Substitutions in an antibody Fv designed against a DUF3349 domain-containing protein

The target was a DUF3349 domain-containing protein from Pseudomonadaceae.

Target sequence (residues named without a prefix): MTTPAELHESLLDTFNMLNKAYPDGINERDYFPILALLYEFFSDRNLANLISNITKKDPDLVLNDIYASVSTKKPSDTEIQSIKTHLNKYDFSSICTDD

Starting Fv (heavy chain H: and light chain L:, each numbered sequentially): VH: QVQLVQSGAEVKKPGASVKVSCKASGYTFTNSEISWVRQAPGQGLEWMGVILHGGNTLYAQKLQGRVTMTTDTSTSTAYMELRSLRSDDTAVYYCARRLSLRDVVWGQGTTVTVSS VL: DIQMTQSPSSLSASVGDRVTITCRASEDIYVSLSWYQQKPGKAPKLLIYAASTLQTGVPSRFSGSGSGTDFTLTISSLQPEDFATYYCQQRLSGDTFGQGTKLEIK

Predicted structure:
Amino acid sequence: MTTPAELHESLLDTFNMLNKAYPDGINERDYFPILALLYEFFSDRNLANLISNITKKDPDLVLNDIYASVSTKKPSDTEIQSIKTHLNKYDFSSICTDD
Amino acid sequence: QVQLVQSGAEVKKPGASVKVSCKASGYTFTNSEISWVRQAPGQGLEWMGVILHGGNTLYAQKLQGRVTMTTDTSTSTAYMELRSLRSDDTAVYYCARRLSLRDVVWGQGTTVTVSS
Amino acid sequence: DIQMTQSPSSLSASVGDRVTITCRASEDIYVSLSWYQQKPGKAPKLLIYAASTLQTGVPSRFSGSGSGTDFTLTISSLQPEDFATYYCQQRLSGDTFGQGTKLEIK
């Protein structure tokens, strides 16, 4: 897997955090909850490119998955909170902030 | 708080080029995507293209080869250049910045008139 | 590019009416569709994203439905401030707009 040369520092930090949290790749159970957690912090296309580089999925398919994560495939609040708790072990709250 | 301020109106002759700027304030420029959309008088919205963080672009097929979108992160400014202008390029040109899935901010529009 | 076809191109309706605008994509766009409202001389305003999710601050009389190729915007009880042109936009590959639907209120 190659790190995109065009990723900004905050995108690269998130990319590195996810690789640390999921060294064997993002599993099927956590995929939509991760998208539903992260969509507030990035544009949909920037997030799609970041997730595409981790999962090797087509970025256009990831883009649609992001939309589905807030609509037709929206995870429960419990599932999303579980992912947030897991990612906080890898500095999620410091990396993904609304300032 | 986020504002996008576009450059002023332009009058051009056919065959010339135009470069419209879109300056962001109230947010760091580096985490967003910038789209350009135009609207000819009395017509609908026409997507022109998008530039992502890091400089990757995707252009509308109709405009491929005539349009260049760039950013300058040091000034938080996006640029759209349209070359080989024709009279049917007369339009209001908007930049739109997507901060997240649901947070989109539009510039005020820049009128470009192409006439002989 | 993915083509978006809106119907109707224009319509007139009275305050209190239920209004339905449709949008068809030339290929499957799943739920990657947004609806915008544009008033004369103004930039477009996002109403609905992800086909059916209402943007913050948009009145609940607006709703969106559909997936795949066929999508609908509904205004359940038309108000005077809803006079505008409405656009669908696909977000899957590029950002292609429909041609617009001009809504006139009598």
């Amino acid at each position: 897997m190659t790190t995109p040369a065009e990723l900004h520092e905050s995108l690269l930090d998130t990319f590195n955090m996810l690789n640390k949290a999921y060294p064997d790749g993002i599993n099927e159970r956590d995929y939509f909850p991760i998208l539903a957690l992260l969509y507030e912090f990035f544009s949909d296309r920037n997030l799609a490119n970041l997730i595409s580089n981790i999962t090797k999925k087509d970025p256009d398919l990831v883009l649609n998955d992001i939309y589905a994560s807030v609509s037709t495939k929206k995870p429960s609040d419990t599932e999303i909170q579980s992912i947030k708790t897991h990612l906080n072990k890898y500095d999620f709250s410091s990396i993904c902030t609304d300032d | 708080q986020v504002q996008l301020v576009q450059s002023g109106a332009e009058v051009k002759k056919p065959g010339a080029s135009v470069k419209v700027s879109c300056k962001a304030s109230g947010y760091t420029f580096t985490n967003s995507e910038i789209s350009w959309v135009r609207q000819a008088p009395g017509q609908g919205l026409e997507w022109m293209g998008v530039i992502l963080h890091g400089g990757n672009t995707l252009y509308a097929q109709k405009l491929q080869g005539r349009v260049t979108m760039t950013t300058d992160t040091s000034t938080s400014t996006a640029y759209m250049e349209l070359r080989s202008l024709r009279s049917d390029d007369t339009a209001v040109y908007y930049c739109a910045r997507r901060l997240s899935l649901r947070d989109v901010v539009w510039g005020q529009g820049t009128t470009v008139t192409v006439s002989s | 590019d993915i083509q978006m076809t809106q119907s109707p191109s224009s319509l007139s309706a009275s305050v209190g009416d239920r209004v339905t605008i449709t949008c068809r994509a030339s290929e499957d766009i799943y739920v990657s569709l947004s609806w915008y409202q544009q008033k004369p001389g103004k930039a477009p305003k996002l109403l609905i994203y992800a086909a059916s999710t209402l943007q913050t601050g948009v009145p609940s009389r607006f709703s969106g439905s559909g997936s795949g190729t066929d999508f609908t915007l509904t205004i359940s009880s038309l108000q005077p401030e809803d006079f505008a042109t409405y656009y669908c936009q696909q977000r899957l590959s590029g950002d292609t707009f429909g041609q617009g639907t001009k809504l006139e209120i009598k």

All structures and binding effects here were computed, and none was tested experimentally.

1. What happened to predicted binding with H:R98P and H:R102L was that it went down sharply. In the starting design, these CDR-H3 arginines formed salt bridges, H:R98 with D44 and H:R102 with E40. The mutant could not be placed reliably on the target. It had lost both charges, and proline may also have constrained the loop, but the two effects could not be separated.

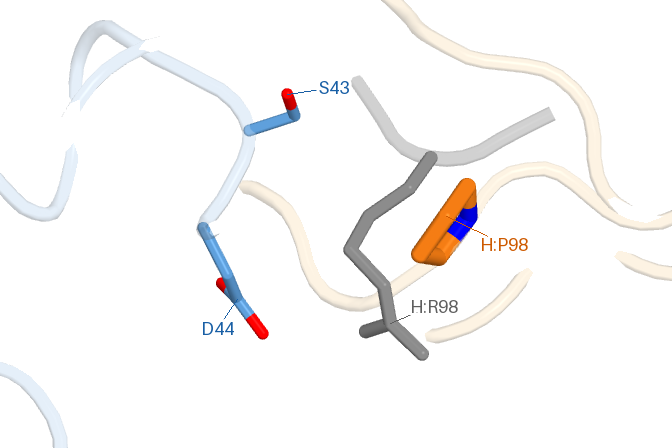
H:R98P is shown near S43 and D44, with the old side chain gray, the new one orange and target residues blue. In every panel, a dashed line is a polar contact in that particular model; the text goes by what most predictions agree on, which may be fewer bonds.

2. Basically, L:V31D with L:T53V pushed predicted binding downward. L:V31, in CDR-L1, had rested against Y67 and A68 while its backbone hydrogen-bonded to N64; L:T53, in CDR-L2, only grazed V70 and S71. No dependable pose emerged. A carboxylate is costly to bury against nonpolar surface, making the aspartate the likelier cause, though it was not tested alone.

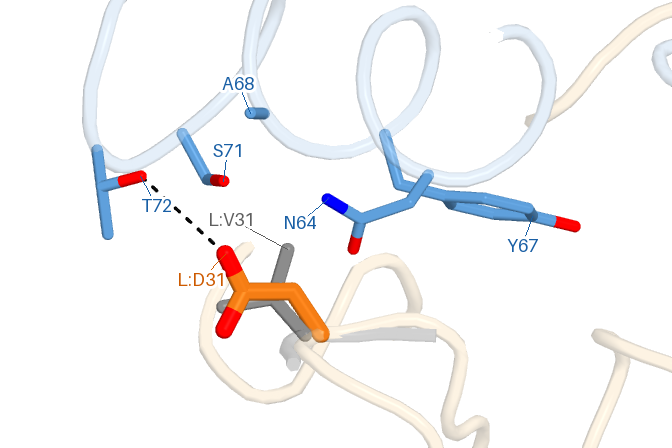
L:V31D is shown with N64, Y67, A68, S71 and T72.

3. H:T30I with L:I29T appeared to impair modelled binding. Both CDR1 positions were peripheral: the new heavy-chain isoleucine just reached S10, and L:29 brushed N64 before and after. Elsewhere, R45 lost hydrogen bonds with H:E33 and the L:G94 backbone. The local contacts did not explain this, although a shift in the loops could have been responsible. The starting design stayed ahead.

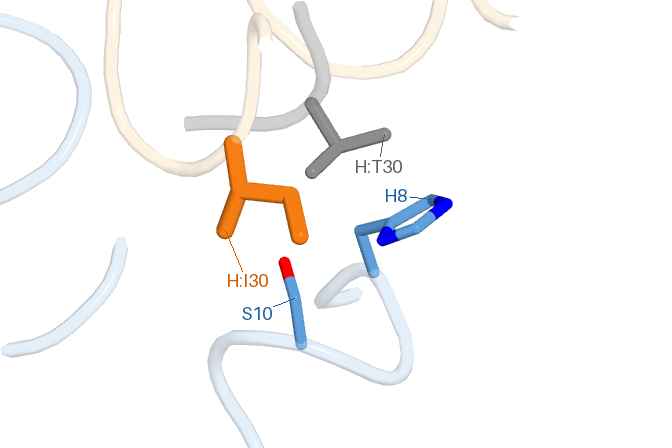
H:T30I is shown with H8 and S10.

4. For the H:R98Q and L:V31I mutant, the predicted strength of binding grew. Glutamine stayed against S43 but gave up the D44 salt bridge, and the bridge from H:R102 to E40 also disappeared. Isoleucine kept the contacts valine had made with N64, Y67 and A68, while neighboring L:Y30 gained packing on L61. A larger nonpolar side chain may have fitted that helix better, and a neutral H:98 may have sat more comfortably near the target's R45. Both substitutions were carried forward.

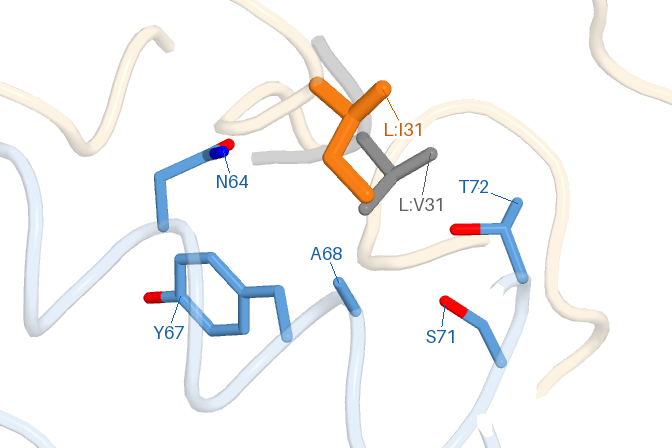
L:V31I is shown with N64, Y67, A68, S71 and T72.

5. Relative to the best design so far, H:G54R made the predicted interaction weaker. Arginine in CDR-H2 packed against H8, which glycine had hardly reached, and the salt bridge between H:R102 and E40 returned. However, hydrogen bonds from H:H53 to S10 and from L:S32 to N64 were lost. The added bulk may have nudged the Fv out of position, so that the new contacts came at the expense of existing ones.

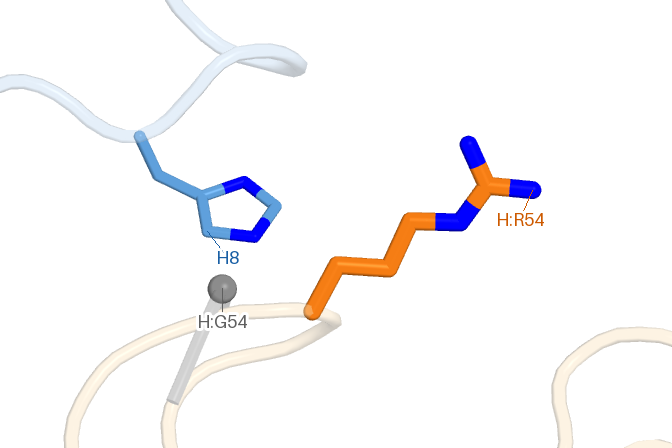
H:G54R is shown beside H8.

6. What happened to predicted binding with H:L52Y was that it went up. Tyrosine packed on R45 as leucine had, but its CDR-H2 neighbors did more: H:V50 now touched R45, and H:H53 gained packing on N46 and a hydrogen bond to the H8 backbone. An aromatic ring offers arginine a broad, flat partner, and it probably helped settle this loop. This mutant became the best design so far.

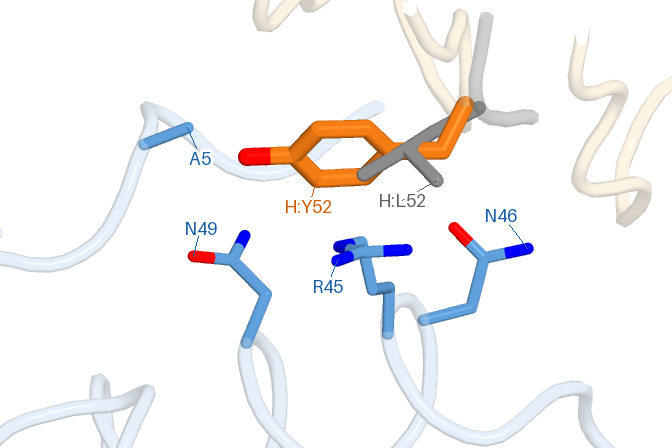
H:L52Y is shown with A5, R45, N46 and N49.

7. Basically, H:Y52L with H:S100Y pushed predicted binding far downward. The first substitution removed the ring from R45, and the second put a large side chain where serine had fitted against E40. The complex could no longer be modelled with confidence. Since the drop exceeded what H:L52Y had gained, the tyrosine at H:100 probably added a penalty, perhaps by crowding CDR-H3.

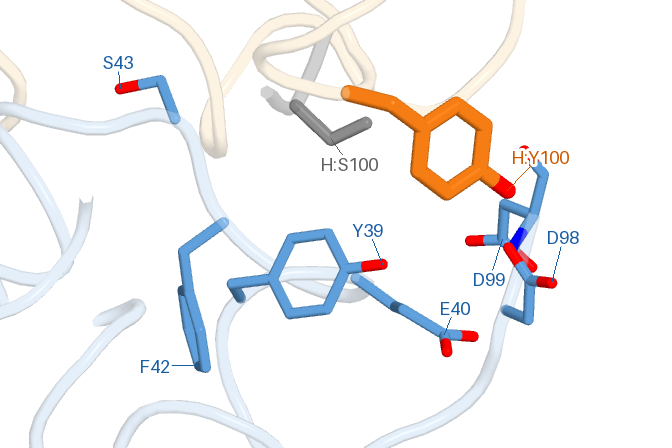
H:S100Y is overlaid on the earlier design's pose, with the target's Y39, E40, F42, S43, D98 and D99.

8. H:G54S with H:R102Y appeared to impair modelled binding severely. Both original residues lay at the margin, H:G54 near H8 and H:R102 near Y39 and E40, and the mutant had no trustworthy pose. Such light contacts did not account for the loss. Glycine may have allowed a turn that serine could not, or CDR-H3 may have tolerated the aromatic ring poorly.

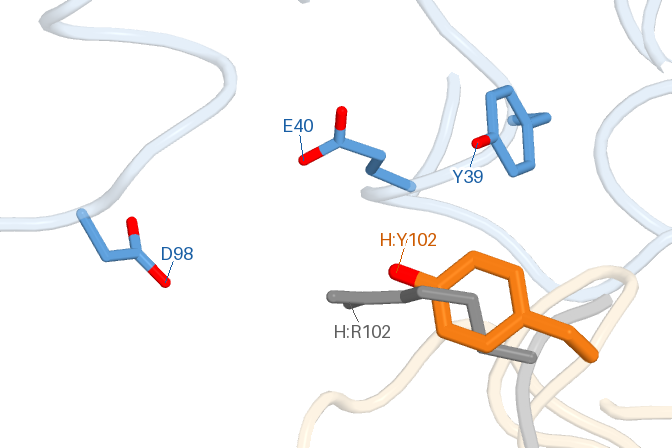
H:R102Y is shown with the target's Y39, E40 and D98.

9. For the H:Q98D and H:L101F mutant, the predicted strength of binding shrank greatly. H:Q98, which by now hydrogen-bonded to D44, gave way to a negative charge close to that same carboxylate. Phenylalanine kept the packing leucine had made on Y39 and V70 but lost D44 and Y67. H:L99 gained contact with S43, while hydrogen bonds to N46 and H8 disappeared. Charge repulsion and a poorly fitting ring could each have contributed.

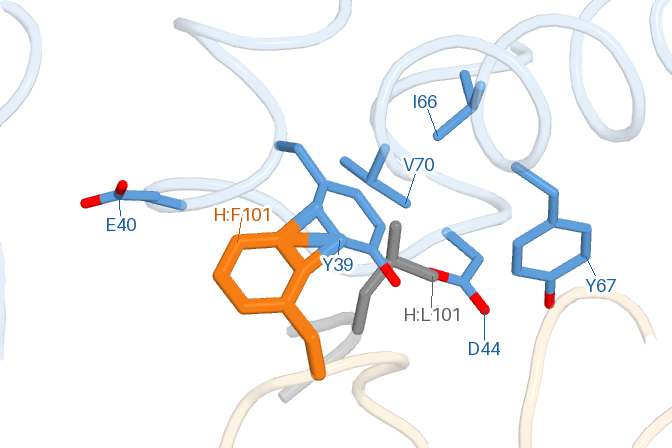
H:L101F is shown with Y39, E40, D44, I66, Y67 and V70.

10. Relative to the best design so far, H:Q98R made the predicted interaction much weaker. Glutamine had packed on S43 and hydrogen-bonded to D44; restoring the original arginine left no credible pose. This single substitution showed that glutamine was favored in this background, even beside an acidic residue. Arginine may have been too long, or too near the positive charges of R45 and L:R91.

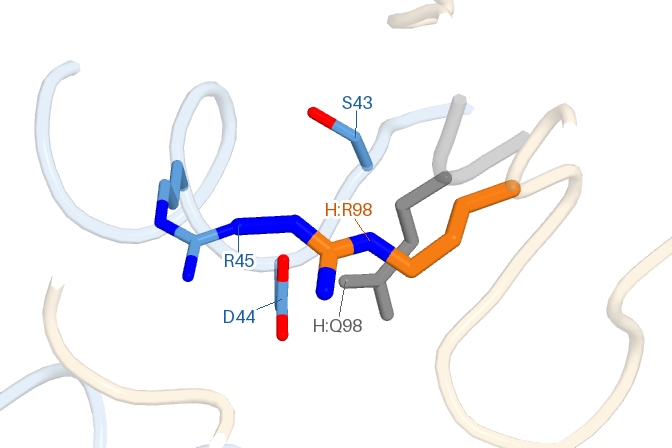
H:Q98R is shown with S43, D44 and R45.

11. What happened to predicted binding with H:L101Q and L:D95N was that it fell steeply. H:L101 had lain against Y39, D44, Y67 and V70, and L:D95, in CDR-L3, had formed a salt bridge with R45. The mutant's placement was uncertain. Glutamine may have replaced the leucine packing poorly, and asparagine, though similar to aspartate in shape, lacked the charge needed for the bridge.

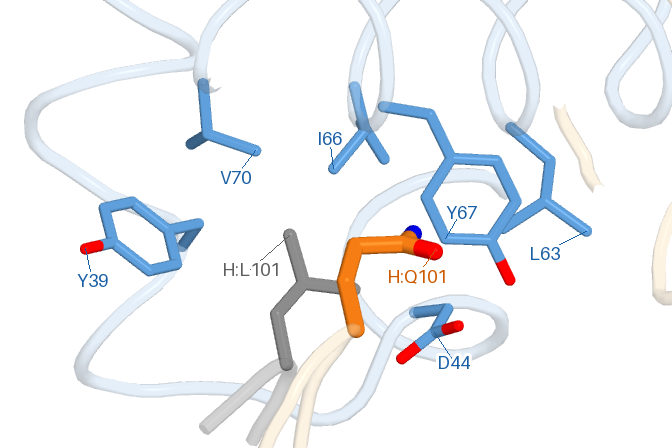
H:L101Q is overlaid on the earlier design's pose, with Y39, D44, L63, I66, Y67 and V70.

12. Basically, H:L101M with L:R91S pushed predicted binding a long way downward. No convincing complex was obtained. Methionine preserved the nonpolar character of H:101, whereas serine removed a CDR-L3 arginine that formed a salt bridge with D44 and both packed on and hydrogen-bonded to Y67. Losing those interactions seemed the likelier cause, despite the arginine's closeness to R45, but neither substitution was isolated.

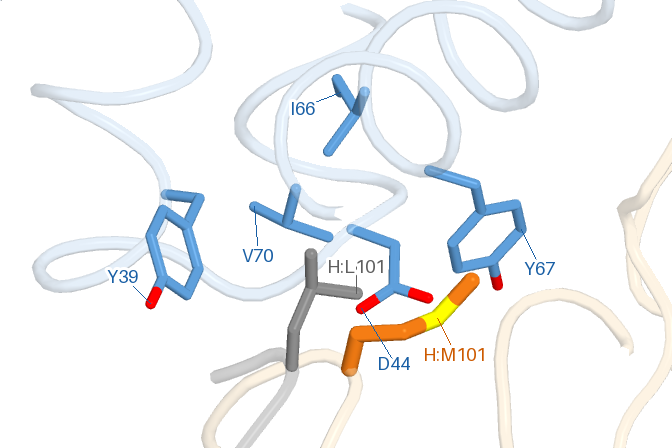
H:L101M is overlaid on the earlier design's pose, with Y39, D44, I66, Y67 and V70.

13. H:G54H with H:R102I appeared to impair modelled binding greatly. As in mutant 8, residues that only skimmed H8, Y39 and E40 were replaced, and no reliable pose remained. Every replacement of H:G54 had fared worse, consistent with a need for glycine's small size or flexibility. The branched, nonpolar isoleucine may also have been unsuitable near E40.

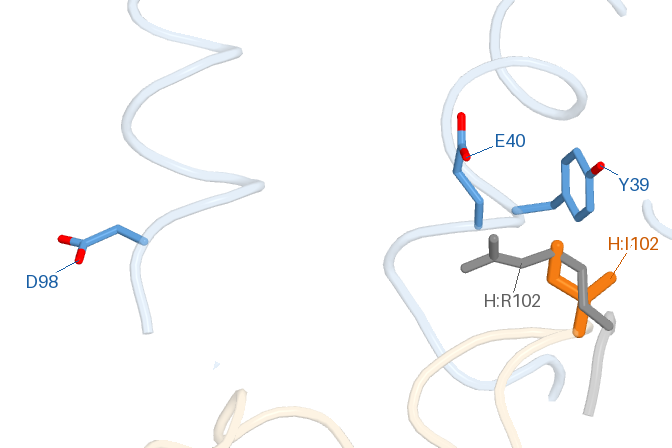
H:R102I is shown with the target's Y39, E40 and D98.

14. For the H:L99H and L:D95Y mutant, the predicted strength of binding shrank drastically. H:L99 had made only glancing contact with F42 and S43, while L:D95 paired with R45. The mutant's position on the target was unresolved. Both mutants lacking this aspartate had fared badly, suggesting that its charge mattered, although each also carried a CDR-H3 substitution.

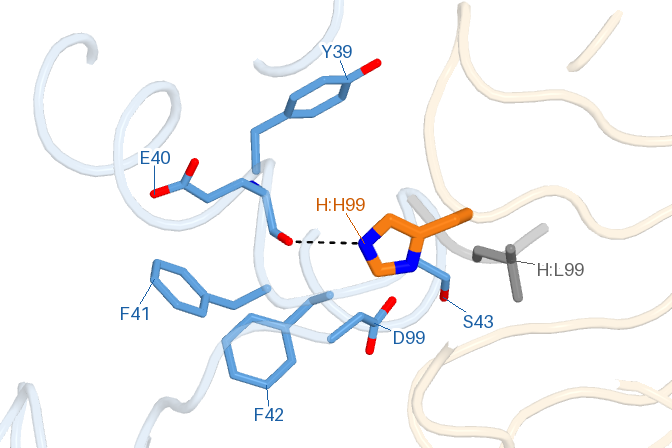
H:L99H is shown with the target's Y39, E40, F41, F42, S43 and D99.

15. Relative to the best design so far, H:V50Y with H:H53N made the predicted interaction stronger. Tyrosine kept the packing on R45 and added a hydrogen bond to it, as did the L:R91 backbone. Asparagine gave up the packing histidine had made, including on L7, H8 and L11, but retained hydrogen bonds to H8, N46 and N49 and added one to the E6 backbone. H:L101 lost contact with D44. The added polar bonds plausibly outweighed the lost packing, and both substitutions were kept.

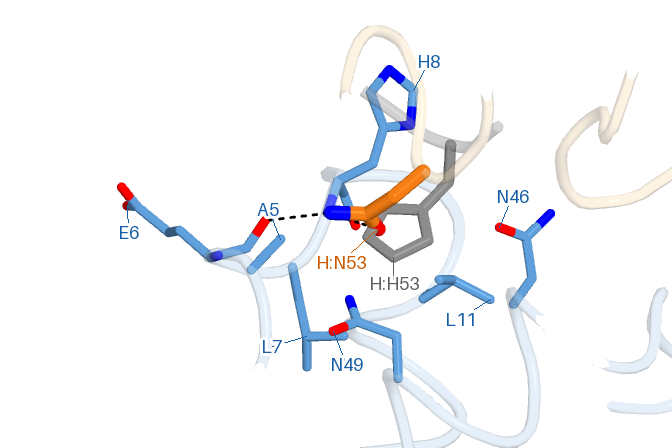
H:H53N is shown with A5, E6, L7, H8, L11, N46 and N49.

16. What happened to predicted binding with H:L101K and H:R102G was that it went up. Lysine left the leucine's site on Y39, Y67 and V70 and took over the E40 salt bridge, which H:R102 had been making again. The backbones of both new residues hydrogen-bonded to Y39. H:S100 gained a hydrogen bond to the E40 backbone and packing on F41, and H:N31 bonded to S10, while H:Q98 stopped packing on D44. Glycine may have let the loop rearrange while lysine supplied the charge, which the earlier replacements at these positions had not offered. Both were kept.

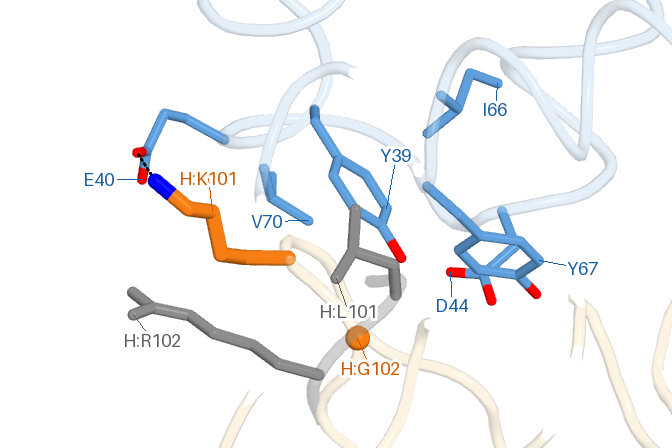
H:L101K and H:R102G are shown with Y39, E40, D44, I66, Y67 and V70.

Mutant 16 was the best design overall, with a confidently modelled interface and far better predicted binding than the start. It carried H:V50Y, H:L52Y, H:H53N, H:R98Q, H:L101K, H:R102G and L:V31I.

Final sequence: VH: QVQLVQSGAEVKKPGASVKVSCKASGYTFTNSEISWVRQAPGQGLEWMGYIYNGGNTLYAQKLQGRVTMTTDTSTSTAYMELRSLRSDDTAVYYCARQLSKGDVVWGQGTTVTVSS VL: DIQMTQSPSSLSASVGDRVTITCRASEDIYISLSWYQQKPGKAPKLLIYAASTLQTGVPSRFSGSGSGTDFTLTISSLQPEDFATYYCQQRLSGDTFGQGTKLEIK

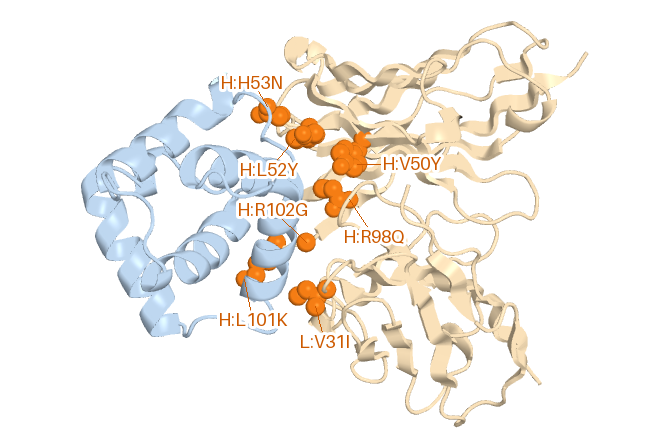
The final complex is shown with the target pale blue, the binder pale orange and the side chains that differ from the start as orange spheres.

The predictions favored a binder built around the target's S43 to N46. R45 was best served by acidic partners at H:33 and L:95 and tyrosines at H:50 and H:52. D44 paired with L:R91, while neutral glutamine suited H:98 better than arginine. On one flank, asparagine at H:53 hydrogen-bonded to E6, H8, N46 and N49. On the other, N64, Y67 and A68 were met by nonpolar L:I31 and small, polar L:S32. Near Y39 and E40, the favored arrangement was serine, lysine and glycine at H:100 to H:102, combining a salt bridge with backbone hydrogen bonds.

The predictions disfavored replacing H:G54 or returning H:98 to arginine. With less certainty, because the substitutions came in pairs, they also argued against aspartate at L:31 or H:98, proline at H:98, aromatic rings at H:100 to H:102, branched nonpolar residues at H:102, and removing the charge of L:R91 or L:D95.